# A minibinder for a DUF4360 domain-containing protein

The target was a DUF4360 domain-containing protein from Thermomonosporaceae.

Target sequence: MRKGIALSAAAAALVMTAASVTPAAAAASERLLAHGPTGVTIKIVNYNGSGCPKDTAEVAIAPTADSFTITYAKYIAQAGGTATPIDSRKSCQLVLNVHVPHGYSYSVSSTEHRGYASLQPGANGTQVATYYFQGQPETAAIPHSLVGPLKKNWQFNDSVPVSQLVWSPCGEERNFNIKTEVRVDPGTSDPTKVSFVGVDSLDNTIKTIYRYTWKLCP

Starting binder: GEEDLIEELGLTEEEFEELIEFLEERIEERKGMSYIKMVREVLEDFRERMREVMRRMRERGDDIDYDDQDIFRMFPLLFLLAERRLARR

Co-folded model of the target and the binder:
């Protein structure tokens, strides 16, 4: 048994080294809480776009303040039949104000986009989302493809790697922006038949969900 | 077109026209309501209407190869069609 020696300091150094070895994990472990701090509020500053005309979207905040959902009532892109080219691409920009207690920063760490698609053979759908704080670069986003023929609910789950998270600025309150787009390309499909991609629906089982991760400011 | 939607639902052209007119009426009854609330209420009326439509189809011996979830998935497109017809008036 080693008595009062550098081994106790080495054991402390090993503990510190374990903490040092995982600085990103230490940052993640500093967010040990599964929930955000108290006093977090979210509101829609505004929204606009062909997919979210005035009064057609709702935001709901989870009671634990670690996620929010957006419900769209009119976010449908379509092609074929009597659809016009304007119908084939719908977009929405949401501007959110997220109030956080002093000393905290948040990031959107995962998103869950859901909807329904009915695509004819030869038609394709695309869904894409990007996120940014006012005055900062957008997150990396990956377009998602839906390939006809398809008549299914669709769901795309995006998890942002810790190294790519975009963090709210400390000591400043900046609006958070969500840009989404869906498109339908009729491609080689029968022009008399309708293909469509809808984001969300008003049923309780289809929602677009955003989840936060938290850290302490320096 | 509409022919594709009529075929998907297994309706006659007359039945489809009645369904779209039903949606138009339900939308107009709710003018001035918030859009999301109106759409939710029209959806409930649509579900009740479609139960009746499916009952009548079964009584005439039709095979119905869709369920309530399929009907729900079609509602947004039918609703949009009804809105567009109203806008042309």
């Amino acid at each position: 048994m080693r008595k009062g020696i550098a081994l106790s300091a080495a054991a402390a150094a090993l503990v510190m080294t374990a903490a040092s070895v995982t600085p990103a994990a230490a940052a993640a472990s500093e967010r040990l809480l599964a929930h955000g701090p108290t006093g977090v509020t979210i509101k829609i500053v505004n929204y606009n776009g062909s997919g979210c005309p005035k009064d057609t979207a709702e935001v709901a905040i989870a009671p634990t303040a670690d996620s929010f959902t957006i419900t769209y009532a009119k976010y449908i892109a379509q092609a074929g039949g009597t659809a016009t080219p304007i119908d084939s691409r719908k977009s929405c920009q949401l501007v959110l104000n997220v109030h956080v207690p002093h000393g905290y920063s948040y990031s959107v760490s995962s998103t869950e986009h859901r909807g329904y698609a009915s695509l004819q053979p030869g038609a394709n759908g695309t869904q894409v989302a990007t996120y940014y704080f006012q005055g900062q670069p957008e997150t990396a986003a990956i377009p998602h493809s839906l390939v006809g023929p398809l008549k299914k609910n669709w769901q795309f789950n995006d998890s942002v790697p810790v190294s790519q998270l975009v963090w709210s600025p400390c000591g400043e309150e900046r609006n958070f922006n969500i840009k989404t787009e869906v498109r339908v390309d009729p491609g080689t499909s029968d022009p008399t038949k309708v293909s469509f991609v809808g984001v969300d629906s008003l049923d309780n089982t289809i929602k677009t969900i955003y989840r936060y991760t938290w850290k302490l400011c320096p | 077109g509409e022919e594709d939607l009529i075929e998907e639902l297994g309706l006659t052209e007359e039945e489809f026209e009645e369904l779209i007119e039903f949606l138009e009426e339900r939308i107009e009854e709710r003018k001035g309501m918030s859009y999301i609330k109106m759409v939710r209420e029209v959806l409930e009326d649509f579900r009740e209407r479609m139960r009746e439509v499916m009952r009548r189809m079964r009584e005439r011996g039709d095979d119905i190869d869709y369920d309530d979830q399929d009907i729900f998935r079609m509602f947004p497109l039918l609703f949009l069609l009804a809105e567009r017809r109203l806008a042309r008036r």

All structures were modelled, and the effects on binding are predictions that have not been tested by experiment.

## The contact faces of helices 3 and 4

The first round changed binder helix 4, with F to Y at position 72 and L to V at position 80. F72 had rested against target S201 and D203, while L80 only grazed target Q78. The pair was expected to weaken the complex, so the starting design remained the reference, the best design so far and the basis for the next round. Y72 kept the contact with D203 but lost S201, and binder E7 lost a salt bridge to target K193. The added hydroxyl may have fitted poorly, although its effect could not be separated from that of the valine.

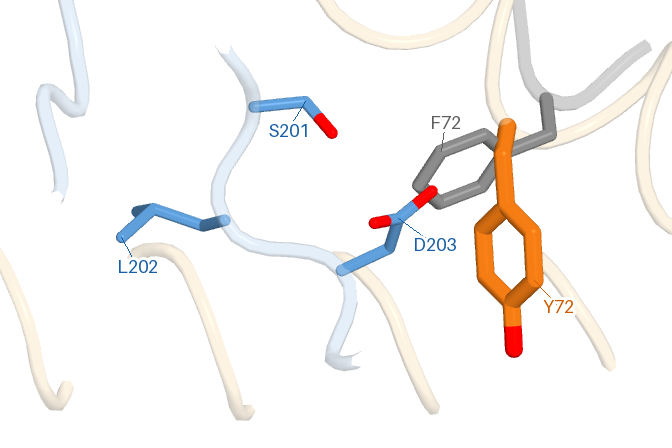
F to Y at position 72 beside target S201, L202 and D203, with the old side chain gray, the new one orange and target residues blue. In every panel, a dashed line is a polar contact in that particular model; the discussion ignores those that don't recur across predictions.

Round 2 made two substitutions in helix 3, I to V at position 36 and R to I at position 40. I36 had lain against target T56, A57 and E58, and R40 had formed a salt bridge with E58 while touching target L202. The variant showed a large loss in predicted affinity. It could not be placed reliably on the target, so its contacts were unknown. Trimming a packed side chain while removing a charge pair plausibly loosened the hold of this helix.

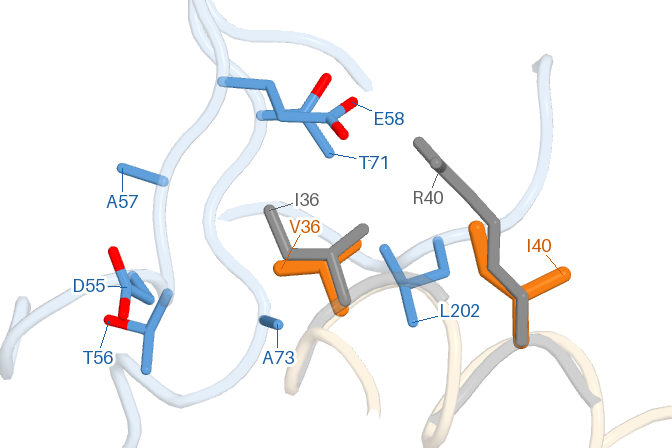
I to V at position 36 and R to I at position 40, laid onto the reference pose near target T56, A57, E58 and L202.

Round 3 introduced Q to E at position 69 and P to V at position 76, where the old residues had only brushed target N153 and I76, respectively. Predicted binding came out stronger, and the variant became the reference. V76 packed against target F196, while E69 lay loosely near target Y116, K151 and K152. In helix 1, D4 and E7 lost their salt bridges to target K193, and E8 gained a hydrogen bond to target Q120. Valine probably offered the aromatic ring a better nonpolar partner and restored a backbone amide hydrogen to the helix, but glutamate near two lysines could also have contributed.

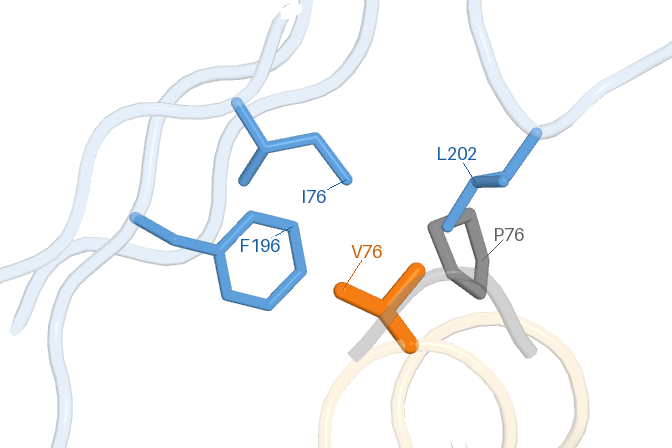
P to V at position 76, with target I76, F196 and L202.

Round 4 combined R to G at position 73 with L to A at position 81. R73 had hydrogen-bonded to target S118 and leaned on K151 and F196, whereas L81 had no stable contact. The prediction was that this binder might well hold the target more avidly, and both substitutions were carried forward. G73 scarcely reached target Y116 and F196, but binder E69 now packed against target N153 and hydrogen-bonded to it. Removing the bulky arginine may have let the helix settle, though neither substitution was tested alone.

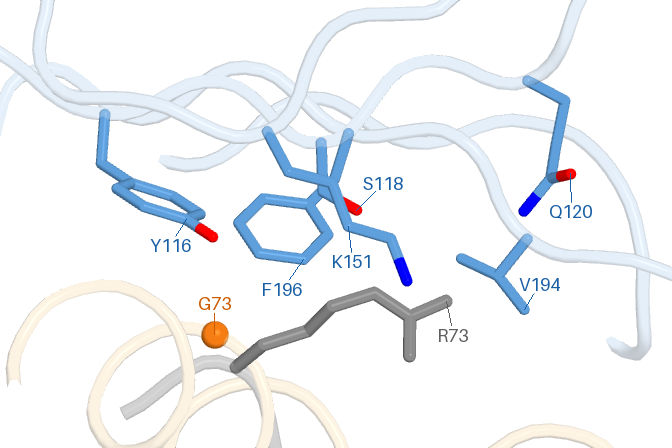
R to G at position 73, with target Y116, S118, K151 and F196.

## The rim and the supporting scaffold

Round 5 brought D to R at position 4 and D to E at position 65. D4, in helix 1, had lightly touched target T192, and D65 sat in a loop with no steady partner on the target. The pair was likely a setback for predicted binding. R4 nevertheless gained a salt bridge to target D190 and a hydrogen bond to T192, while E65 stayed unengaged. These contacts did not explain the loss.

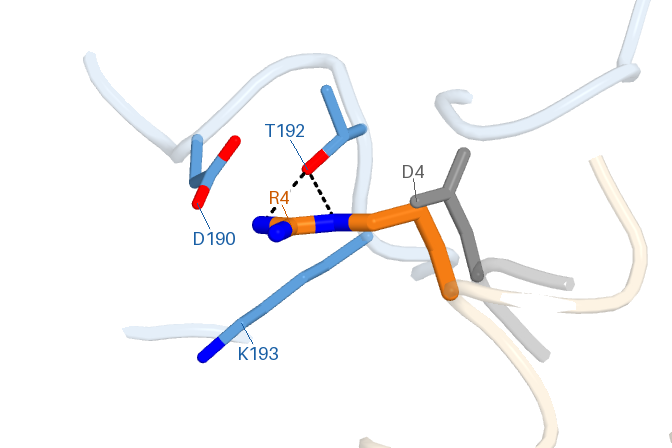
D to R at position 4, with target D190, T192 and K193.

Round 6 changed R to G at position 26, a helix 2 site with no lasting target contact. This was expected to leave the strength of the complex about unchanged, and the reference stood. Glycine made no contact either, and distance from the target probably accounted for the tolerance.

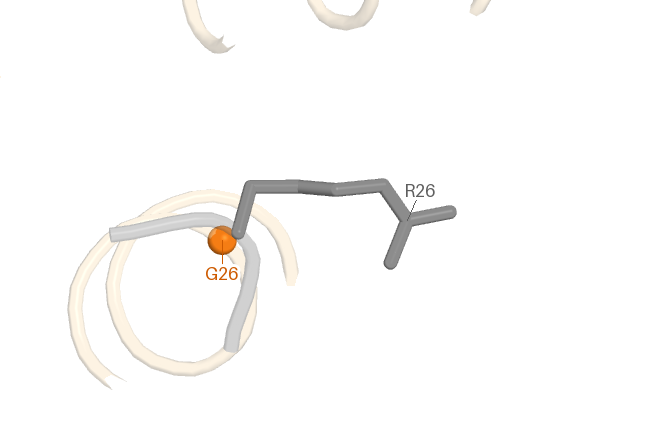
R to G at position 26, with no target residue close enough to be drawn.

## Helices 3 and 4 opposite target K74, E58 and L202

Round 7 paired L to V at position 80 with E to N at position 83. In the reference, L80 and E83 made only glancing contact with target Q78 and K74, respectively. Predicted affinity fell sharply. V80 still grazed Q78, and N83 had no stable partner. Losing a negative charge near K74 may have mattered, as may valine's modest helix propensity, but such faint contacts did not account for the size of the drop.

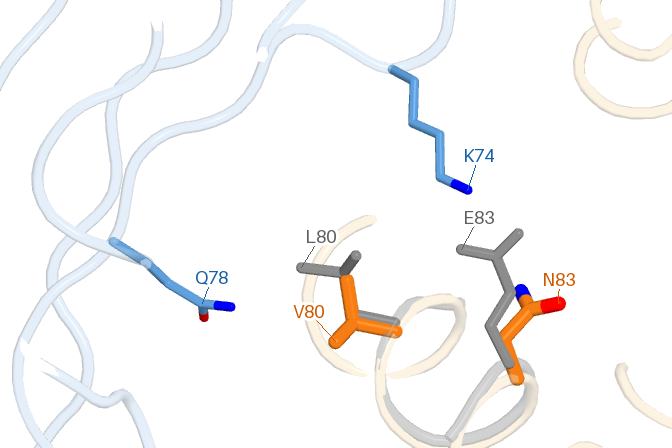
L to V at position 80 and E to N at position 83, with target K74 and Q78.

Round 8 introduced L to E at position 43 and D to E at position 68, neither of which had steadily touched the target. Modelled binding came out weaker than for the reference. E43 lay against target L202, and E68 approached target D203. One carboxylate thus met a hydrophobic side chain and the other a like charge, and either mismatch could have been costly.

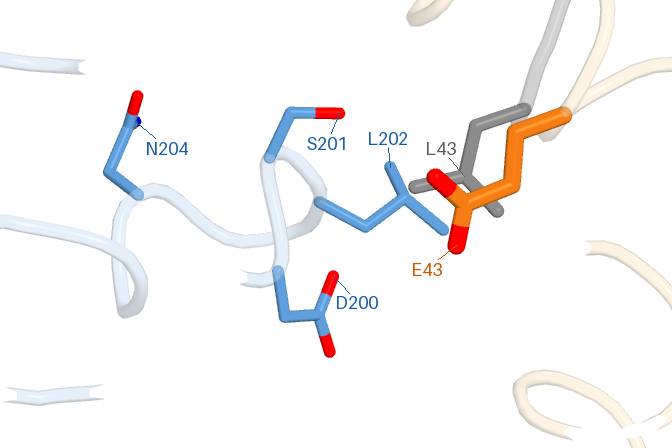
L to E at position 43, with target D200, S201, L202 and N204.

Round 9 changed D to I at position 68 and F to M at position 72. D68 had been unengaged, while F72 lay against target Y116 and S201. By prediction, the variant might well bind less avidly. I68 found no partner, and M72 retained only Y116. A flexible methionine probably filled this site less completely than a flat aromatic ring.

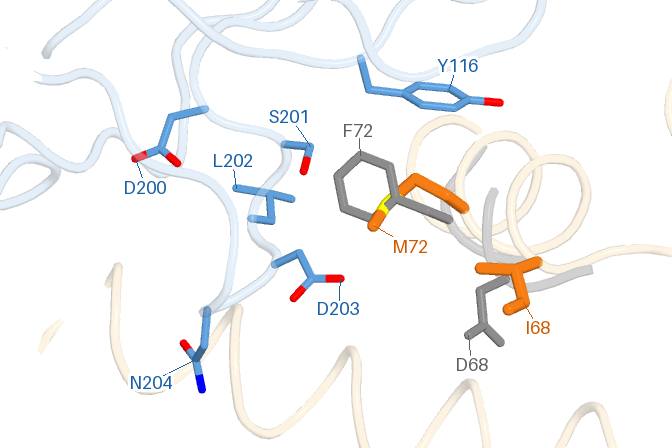
F to M at position 72 and D to I at position 68, with target Y116, S201, L202 and D203.

Round 10 altered the same unengaged aspartate alone, with D to L at position 68. The substitution was likely a wash for predicted binding and was not kept. L68 also made no steady contact. Tolerance of a similar hydrophobic residue here suggested that the loss in round 9 had come mainly from position 72.

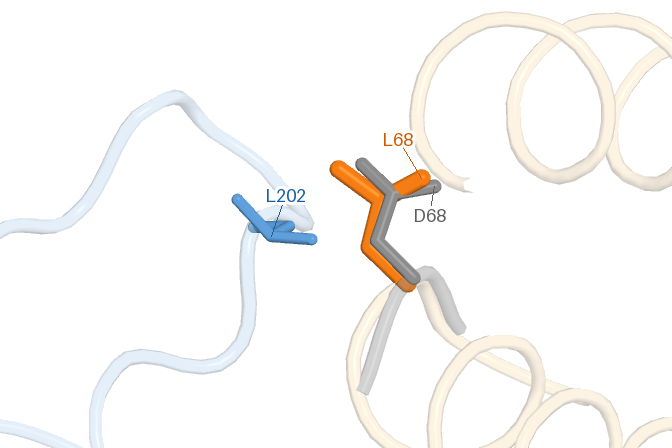
D to L at position 68, with target L202.

Round 11 placed two aromatic residues on helix 3, R to Y at position 40 and R to F at position 47. R40 had paired with target E58, and R47 had no stable contact. The substitutions were expected to weaken the complex greatly. Y40 packed against target T71 and hydrogen-bonded to the backbone of target Y72, while F47 reached target L202. These contacts apparently could not make up for the lost salt bridge or for the removal of two positive charges near an acidic surface.

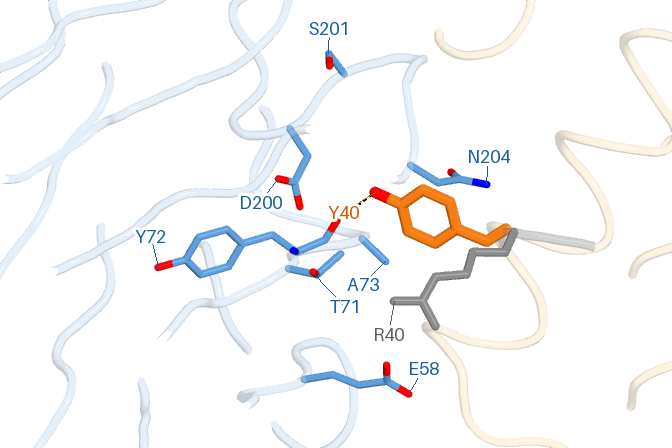
R to Y at position 40, with target E58, T71 and Y72.

Round 12 made I to T at position 36 and R to Q at position 40. I36 had covered target T56, A57, E58 and A73, next to the salt bridge between R40 and E58. The result was a loss of predicted affinity. T36 hydrogen-bonded to the backbone of T56 but packed against only E58 and A73, and Q40 merely skimmed target T71, L202 and N204. As in rounds 2 and 11, a loss accompanied removal of the arginine, although reduced nonpolar coverage at position 36 may have shared the blame.

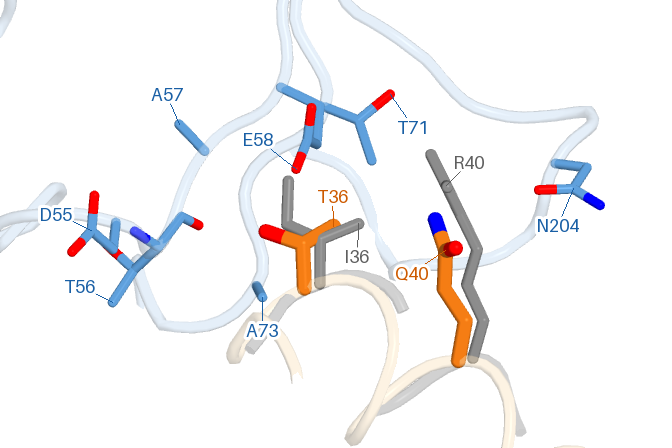
I to T at position 36 and R to Q at position 40, with target T56, A57, E58 and A73.

Round 13 changed M to E at position 74, a helix 4 residue without a steady target contact. Computed binding came out about equal to that of the reference, which was retained. Binder E8 gained a hydrogen bond to the backbone of target V194, but E74 itself stayed clear of the target, which probably explained why the charge was tolerated.

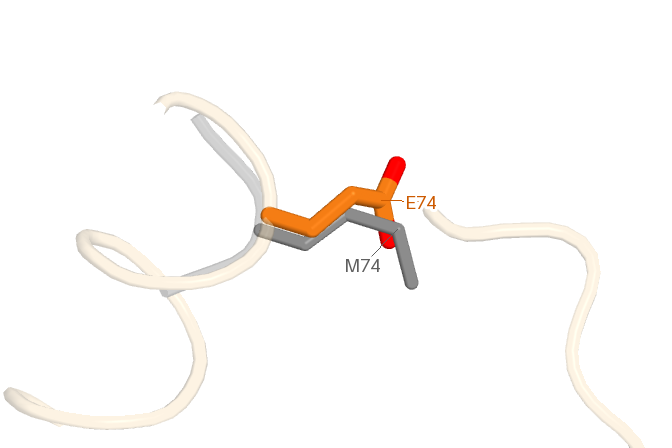
M to E at position 74, with no target residue near enough to be shown.

Round 14 combined F to D at position 72 with E to S at position 83. F72 had packed against target Y116 and S201, and E83 had grazed target K74. The modelling suggested that this binder might well bind far less avidly. Neither new residue held a contact, and fresh packing by binder R40, R47 and F75 along target L202 to N204 did not compensate. Aspartate probably left the aromatic site empty and brought negative charge toward an acidic loop, though round 7 suggested that losing E83 could also have mattered.

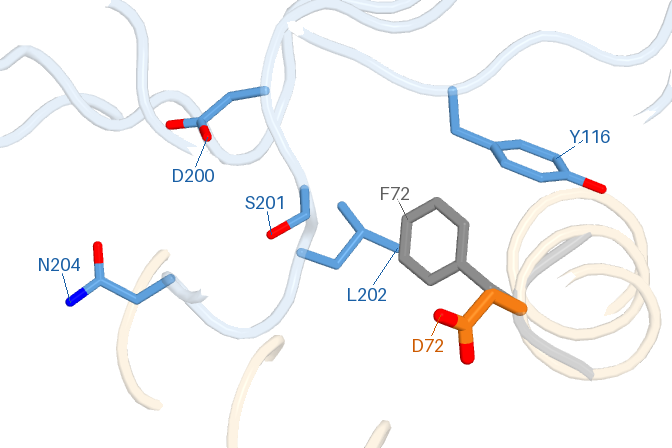
F to D at position 72, with target Y116, D200 and S201.

## The surface around target V194 and T82

Round 15 changed E to Q at position 8 in helix 1. E8 had hydrogen-bonded to target Q120 and rested against K193. The substitution was likely an improvement in predicted binding, and the variant became the reference. Q8 gave up Q120, kept K193, and both packed against target V194 and hydrogen-bonded to its backbone. A neutral amide can donate as well as accept hydrogen bonds and is cheaper to bury than a carboxylate, which may have suited this loop.

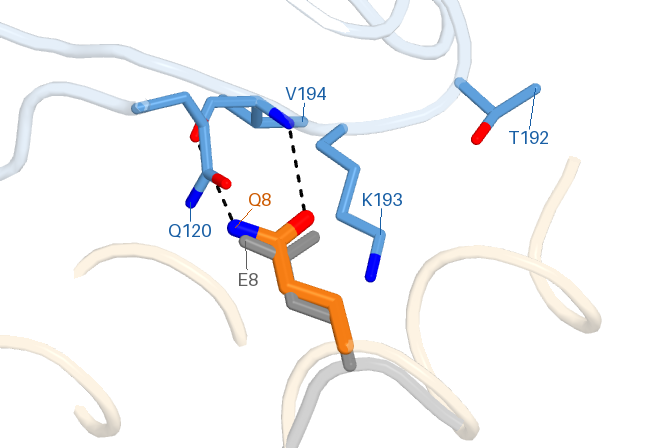
E to Q at position 8, with target Q120, K193 and V194.

Round 16 made G to S at position 1, where the binder's amino terminus brushed target T82. No appreciable change in the strength of the complex was expected, and glycine stayed. Serine made the same faint contact, so its hydroxyl seemed to add nothing.

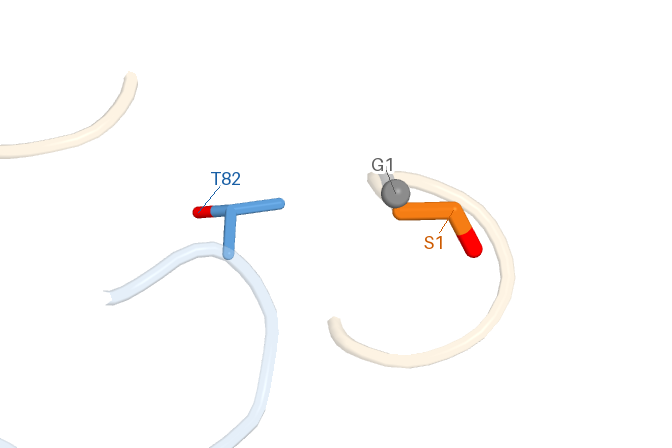
G to S at position 1, with target T82.

Round 17 introduced L to F at position 77 and R to L at position 84, both in helix 4. L77 had nestled against target V194 and F196, and R84 had just reached target T82. Predicted affinity declined. F77 kept both partners and added target S118, but L84 made no contact and binder Q8 lost its packing against V194. The larger ring may have crowded this patch, although a cost from position 84 could not be excluded.

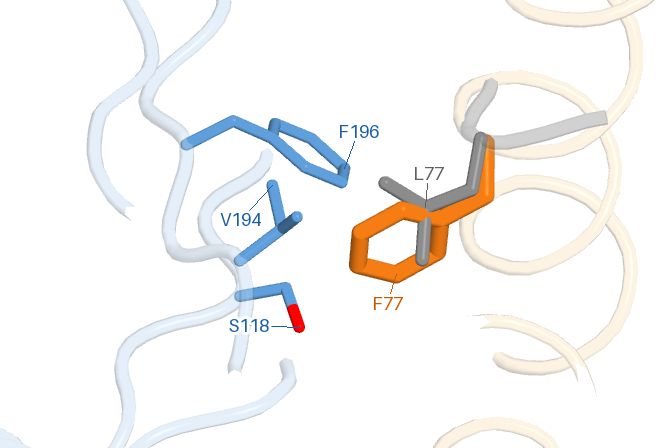
L to F at position 77, with target S118, V194 and F196.

Round 18 paired G to N at position 1 with L to R at position 77. G1 had grazed target T82, and L77 had covered target V194 and F196. Predicted binding came out far weaker than for the reference. N1 touched T82 just as lightly, while R77 kept the packing and added hydrogen bonds to target S118 and the V194 backbone. Binder E69 shifted its packing from target N153 to Y116. Because position 1 had tolerated serine, the likelier cause was a charge pressed onto a hydrophobic patch.

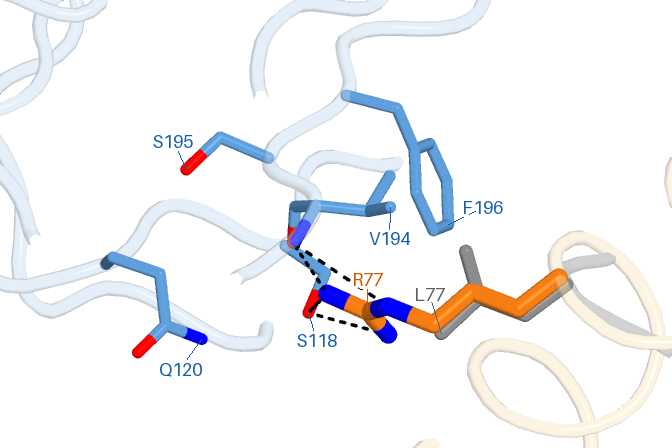
L to R at position 77, with target S118, V194 and F196.

## The interface as a whole

The best design was the reference from round 15. It carried E to Q at position 8, Q to E at 69, R to G at 73, P to V at 76 and L to A at 81. It was predicted to bind far better than the starting design, and its interface was modelled with confidence.

Final binder: GEEDLIEQLGLTEEEFEELIEFLEERIEERKGMSYIKMVREVLEDFRERMREVMRRMRERGDDIDYDDEDIFGMFVLLFLAAERRLARR

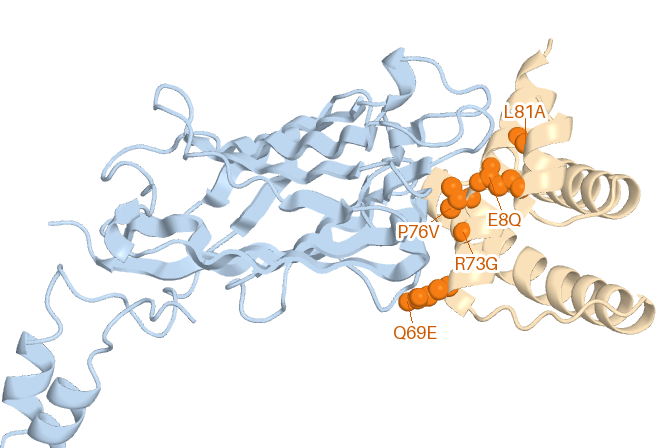
The whole final complex, with the target pale blue, the binder pale orange and the side chains that differ from the start as orange spheres.

The predictions favored a binder that met target V194 and F196 with medium-sized aliphatic side chains, V76 and L77, and set a phenylalanine at position 72 against target Y116 and S201. Nearby, they favored glycine at 73 and a glutamate at 69 reaching target K152 and N153, although each arrived with another substitution. On helix 3, Y35 and I36 covered the surface around target T56 and A73, V39 met target L202, and R40 supplied a positive partner for target E58. The only gain traced to a single substitution was the neutral amide at position 8, beside the backbone of target V194.

The predictions disfavored variants that removed binder R40 or E83, replaced F72, shortened I36 or L80, enlarged L77 or set a charge against hydrophobic target residues, with the caution that all of this evidence came from paired substitutions. Positions 1, 26, 68 and 74 each tolerated a change without benefit. Added hydrogen bonds did not by themselves signal stronger predicted binding, which seemed to depend more on matching the size and polarity of each side chain to the surface it faced.